# A minibinder for a Clytia fibrinogen C-terminal domain-containing protein

Our target was a fibrinogen C-terminal domain-containing protein from Clytia hemisphaerica.

Target sequence: MKWCFNLKSCQEVYDRSYLKSGEGWYEINVEGVMIRQLCKIYDGKGWTVFQKRLNPLKYQFHEKNWQQYTDGFKESDEDFWLGLTTLNLMTRSKENELTIGALQENGDW

Starting binder: MKTIKTKRGDLADFLRALQSPEARRSSSEVLRKLNEFVAKALGRDADVEAVFASPIEILIRRRRR

Co-folded model of the target and the binder:
């Protein structure tokens, strides 16, 4: 049986996979819409990564237009924005929590 | 990494504001507001330009009751 069938959130990736860490791309059913999301297992929870920007000198997020921010864009698996339409769908009726990291000068997140 | 919890609707309202007619007039406004949000969340709101230049990762999940 494929444990990743009809996942409704990245939390279900954590709950069903028995993984303690890591990340991977999964098809997530958000209120009937199938959306491919990067799920990260972090701090004993499953998270959707909605922005990853690991190469800010290579990819210029400031050059994106409003439509691209609305729809989402992906330069690579390391540099992407999920999209405001998807985020609105995921958040409009629920409380949420965020985990935010920016790489510090000492090399720590 | 810093985990912040939002009040019901606060994050959704912020994300909706990024889709507003005002934000639609300028893509730089969307990015600026996002970077200011990130910097403030990290306690680095006096240092927004450094945050803008840094590698960033933002995670979200639905809070359970």
């Amino acid at each position: 049986m494929k444990w990743c069938f009809n996942l409704k959130s990245c939390q279900e990736v954590y709950d069903r996979s028995y993984l303690k860490s890591g990340e991977g791309w999964y098809e997530i059913n958000v209120e009937g819409v199938m959306i491919r999301q990067l799920c990260k297992i972090y701090d004993g929870k499953g998270w959707t990564v909605f922005q990853k920007r690991l190469n800010p000198l290579k990819y210029q997020f400031h050059e994106k237009n409003w439509q691209q921010y609305t729809d989402g864009f992906k330069e690579s698996d390391e540099d992407f924005w999920l999209g405001l339409t998807t985020l609105n769908l995921m958040t409009r009726s629920k409380e949420n929590e965020l985990t935010i990291g920016a790489l510090q000068e000492n090399g720590d997140w | 990494m810093k985990t912040i919890k939002t009040k019901r609707g606060d994050l959704a309202d912020f994300l909706r504001a990024l889709q507003s007619p005002e934000a639609r007039r300028s893509s730089s406004e969307v990015l600026r507001k996002l970077n200011e949000f990130v910097a403030k969340a990290l306690g680095r709101d006096a240092d927004v330009e450094a945050v803008f230049a840094s590698p960033i990762e933002i995670l979200i999940r639905r809070r359970r009751r």

All the structures here were modelled, so take every effect on binding as a prediction rather than a measurement.

## The binder's strands and their neighbours

We began with T3F and L59A, one change in each binder strand, and the predicted verdict was detrimental. F3 traded a hydrogen bond to target T99 for contact with target G101. A59 still touched target W47 and V49, but no longer packed against K40 or T99, suggesting that alanine left this spot underfilled.

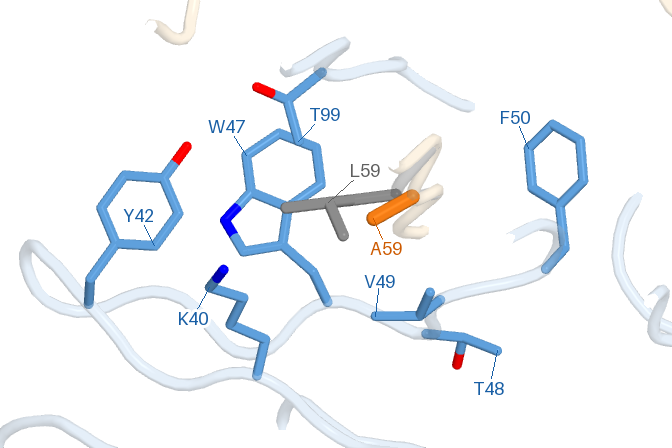
L59A near target K40, W47, V49 and T99, with the old side chain gray, the new one orange and target residues blue. The close-ups each come from a single predicted structure, whose polar contacts are dashed; some don't hold up in repeat predictions, and the text doesn't count them.

A12G with L42R probably impaired binding, according to the model. Position 12, in the first helix, had no steady contact either way, though glycine tends to loosen helices. In the third helix, leucine had rested on target I100, whereas the charged arginine merely grazed target A102 and Q104.

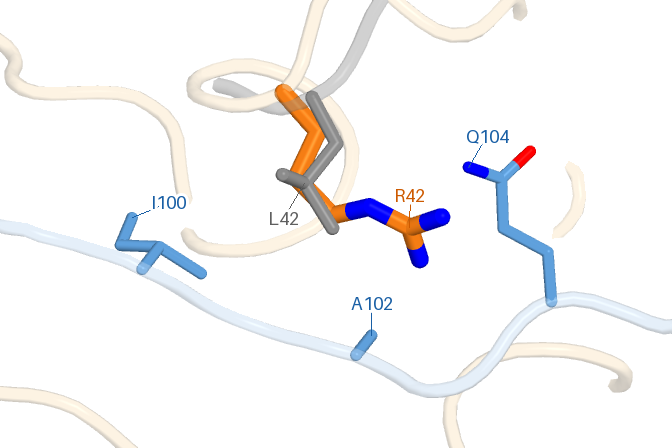
L42R beside target I100, A102 and Q104.

With I56L and I58A in the second strand, the binder was expected to bind worse. Both kept their backbone hydrogen bonds, but L56 lost its packing on target A102, and A58 on target Q51. Strand pairing alone was apparently not enough.

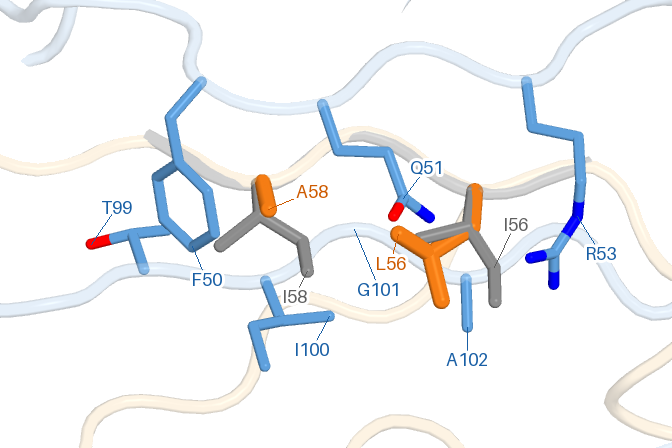
I58A and I56L near target F50, Q51, R53 and A102.

For I4V with I58L, the computed verdict was beneficial, and this mutant became the current lead. V4, in the first strand, shifted its packing from target L98 to I100. L58 kept target F50 and Q51 and also reached I100. Together they may have enclosed that greasy side chain better.

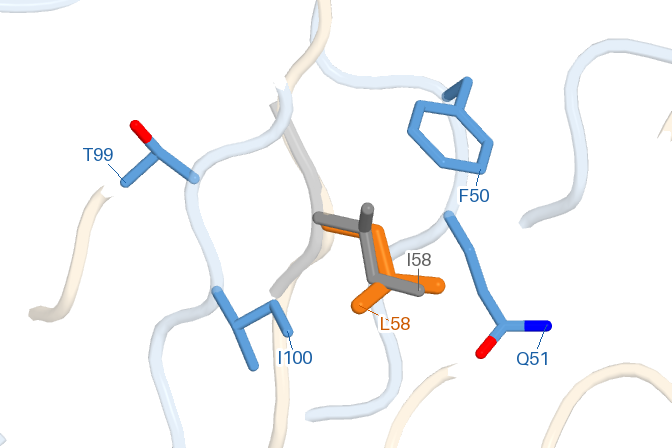
I58L among target F50, Q51 and I100.

## The helices and the target's aromatic surface

S27N with L31F was predicted to improve binding, and we carried both forward. Loop position 27 moved its contact from target W66 to N65. In the third helix, F31 touched the same target residues as leucine had: F61, H62 and Y69. A ring may suit those aromatic neighbours, though we never saw it tested separately.

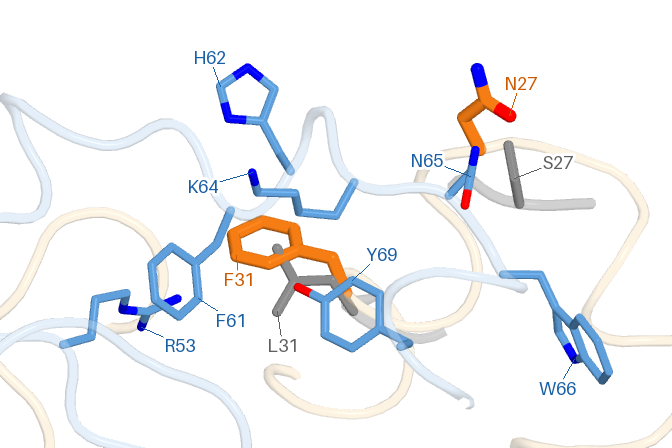
L31F and S27N near target F61, H62, N65, W66 and Y69.

With L18H and R64A in place, the modelled binding was far worse. In the first helix, the more polar H18 kept a backbone hydrogen bond to target W66 but lost leucine's packing on target L84. Near the binder's tail, R64 had only brushed target Q11 and D15, so I suspect the lost hydrophobic contact mattered more.

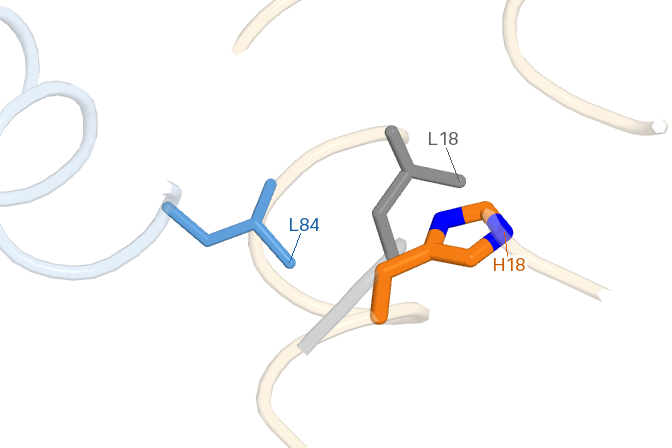
L18H beside target L84.

R16Q with N35D came out as detrimental in the prediction. Q16, in the first helix, kept its backbone bond to target N88 but stopped packing against it. D35, in the third, turned a hydrogen bond with target R53 into a salt bridge. That sounds attractive, but pairing charges also means stripping water from them.

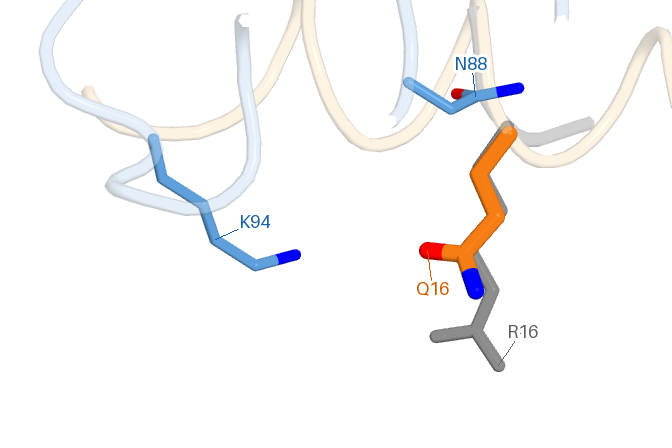
R16Q near target N88 and K94.

V4F with L34Y was predicted to impair binding severely. F4 touched target L98 and I100, just as valine did in the current lead. Y34, in the third helix, kept target W81 and added Q51. Those contacts don't explain the drop, although the binder's first helix also lost contacts with target K94, perhaps displaced by the extra bulk.

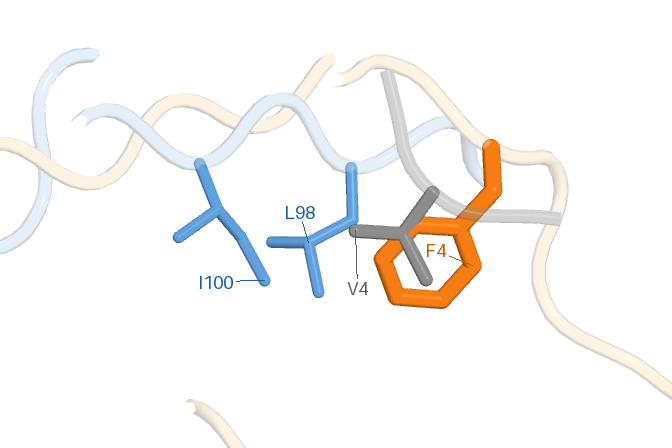
V4F beside target L98 and I100.

## The central strand and the interface edges

Carrying D13E, I56V and E57P, the binder was expected to bind worse. E13, in the first helix, lost aspartate's salt bridge to target K94. In the second strand, V56 lost its backbone bond to target R53 and its packing on A102, while P57 gave up salt bridges to target K40 and K52. Proline also lacks the backbone NH used in strand pairing.

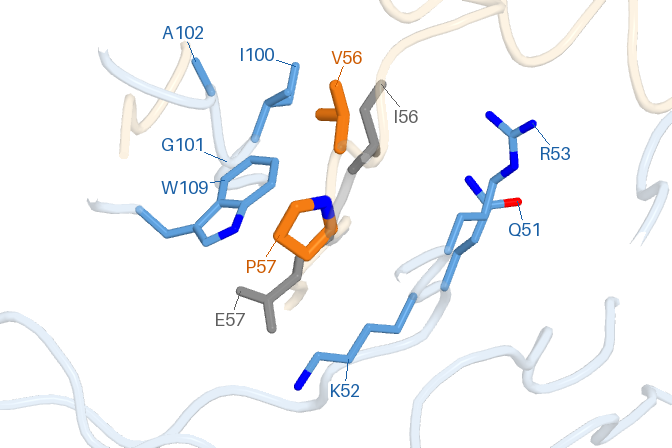
E57P and I56V near target K52, R53, G101 and A102.

The computed verdict on L18G with R65K was detrimental. The terminal residue touched the target only faintly, as arginine or lysine. G18, like histidine earlier, lost target L84, again suggesting that this position needed a hydrophobic side chain.

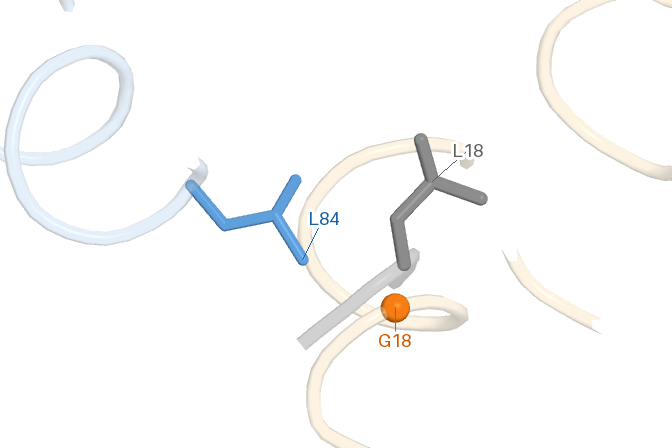
L18G beside target L84.

R8H with A53L probably made no difference to predicted binding. In its loop, H8 still lay against target E95 but lost the salt bridge, which was apparently dispensable. Position 53, in the fourth helix, only skimmed target P56 with either side chain.

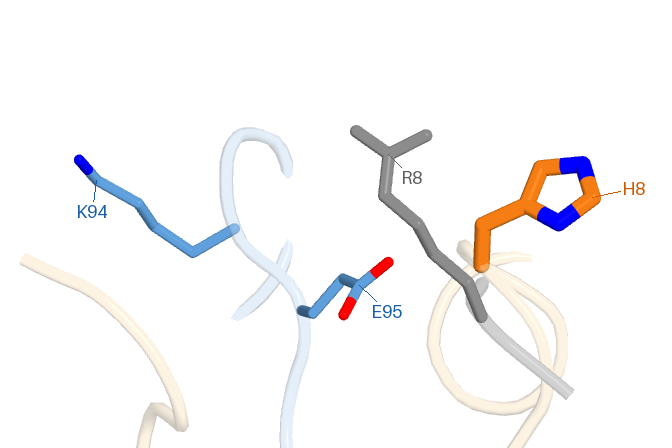
R8H near target K94 and E95.

With R24I, N35D and S54N, modelled binding was weaker. I24, in the second helix, still leaned on target W66, and loop position 54 stayed marginal. D35 again formed a salt bridge to target R53, while binder V51 lost its backbone bond to that arginine. We can't assign the blame, but the bridge again brought no net gain.

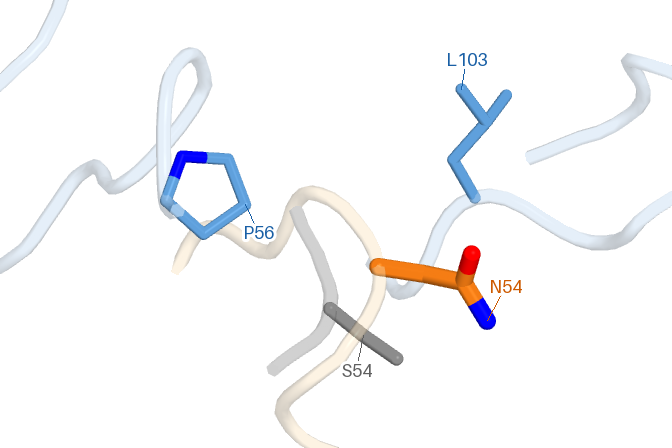
S54N near target P56 and L103.

For the strand changes T3Y, P55E and L59I, the predicted verdict was beneficial, and this mutant became the current lead. Where threonine had hydrogen-bonded to target T99, Y3 bonded to target K40 and spread across Y42, T99 and G101. E55 let go of target P56 and W109 but, having a backbone NH, could pair with target L103. I59, with a branched shape that suits strands, added target K40 to W47, V49 and T99. The first strand's pairing also shifted along the target, so the credit remained shared.

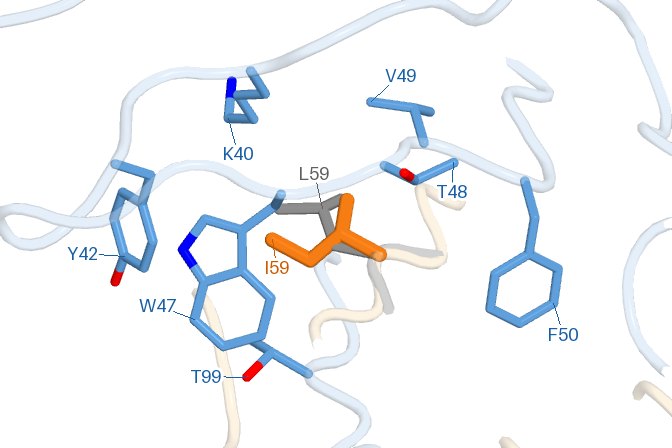
L59I among target K40, W47, V49 and T99.

## The loops, helices and strand ends

N27P with A53R was computed to leave binding about the same. P27 touched target N65 as asparagine had. R53 on the binder gained a salt bridge to target E105, perhaps too exposed to help. We kept neither change.

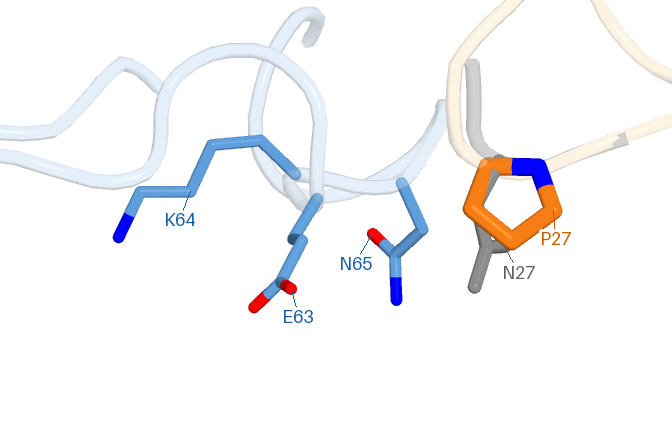
N27P near target E63, K64 and N65.

With R24F and E55I, the binder was predicted to bind worse. F24 stayed on target W66, and I55 added target P56 to L54 and L103, so the local contacts offered no explanation. Elsewhere, binder Y3 lost its hydrogen bond to target K40.

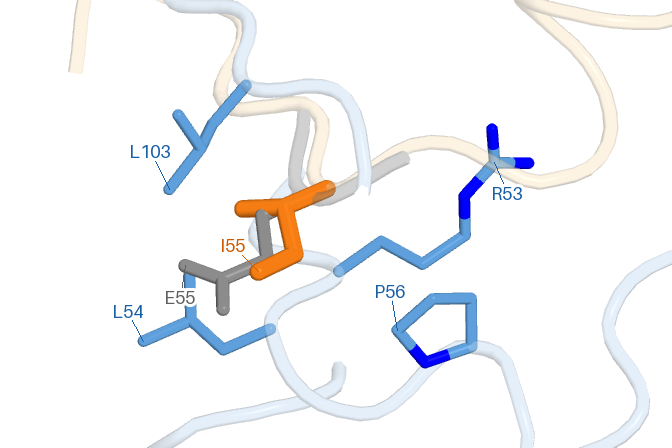
E55I near target L54, P56 and L103.

The modelled verdict on A53R with R62P was inconsequential. This time the new arginine touched target L57. At the second strand's end, P62 lost its contacts with target N96 but no longer set a positive charge beside target K94. Those effects may have cancelled.

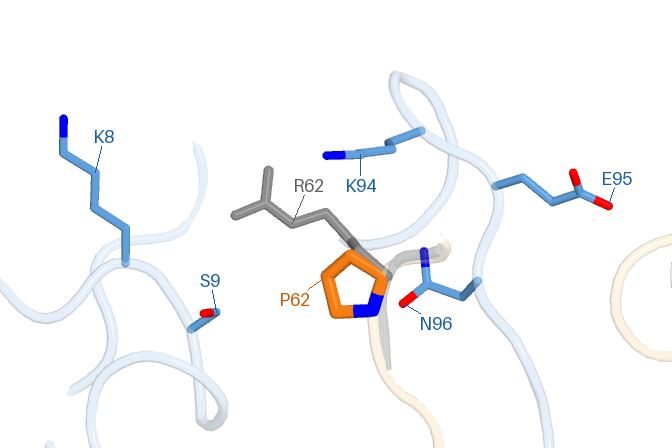
R62P near target K94, E95 and N96.

L11I, A41K and A50D together were predicted to impair binding greatly. I11, in the first helix, kept target L98 but lost N96. K41, in the third, brought a charged side chain against hydrophobic target I100. D50, in the fourth, lost alanine's close fit against target W109. The whole binder shifted on the target, possibly because those charges suited their nonpolar surroundings poorly.

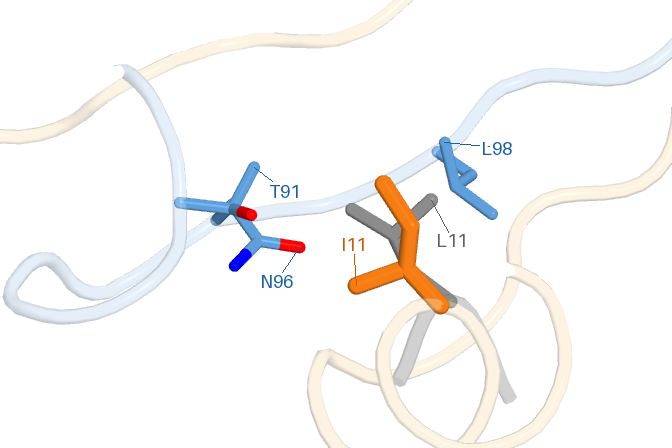
L11I near target T91, N96 and L98.

With N27I and I59L, expected binding was worse. I27 added target K64 and Y69 to its contact with N65. But restoring leucine at 59 lost target K40, as did binder E57's packing, hinting that isoleucine fitted this strand better.

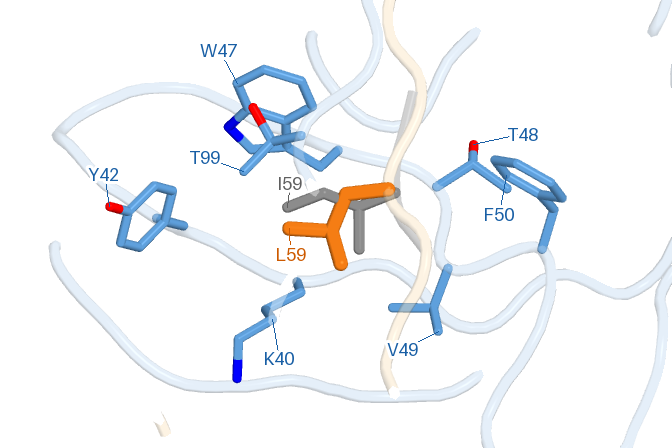
I59L among target K40, W47, V49 and T99.

For L15Y, R62D and R63K, the computed verdict was detrimental. Y15 stayed on target L87 and gained hydrogen bonds to its backbone and to target T91. D62 removed the like-charge pairing with target K94 but lost N96, while K63 preserved arginine's contacts, including the salt bridge to target E95. Binder L11 and L18 lost packing on target L98 and W81, so tyrosine may have nudged the first helix.

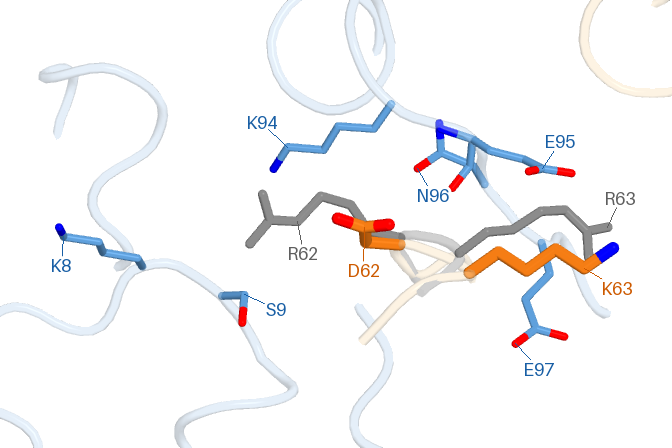
R63K and R62D near target K94, E95, N96 and E97.

## The whole interface

The best design was the T3Y, P55E and L59I mutant, which also carried I4V, I58L, S27N and L31F. It was predicted to bind far better than the start, with a confidently modelled interface.

Final binder: MKYVKTKRGDLADFLRALQSPEARRSNSEVFRKLNEFVAKALGRDADVEAVFASEIELIIRRRRR

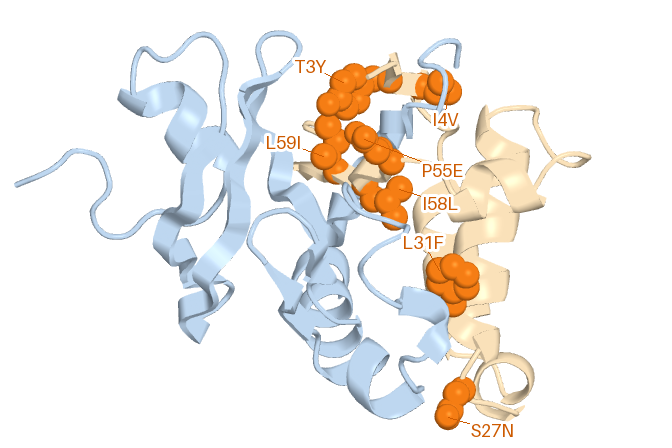
The final complex, with the target pale blue, the binder pale orange and side chains that differ from the start as orange spheres.

So what did this target want? The predictions favored a binder strand, positions 55 to 61, paired with target strands on both sides. They favored isoleucine at 56, leucine at 58 against target F50 and I100, isoleucine at 59 against target W47 and V49, and glutamate at 57 facing target K40 and K52. In the first strand, they favored tyrosine at 3 and a compact valine at 4.

On the helices, they favored leucines at 11, 15, 18 and 34 covering target L98, L87, L84 and W81, phenylalanine at 31 by target F61 and H62, and a nonpolar residue at 42. Positions 8 and 53 appeared tolerant.

Since the changes came in groups, the warnings are inferences too. The predictions argued against shrinking 58 or 59, giving up leucine at 18, proline at 57, large rings at 4, 15 or 34, and charges near target I100 or W109. New salt bridges brought no evident benefit, and the modelled gains went with close packing and intact strand pairing.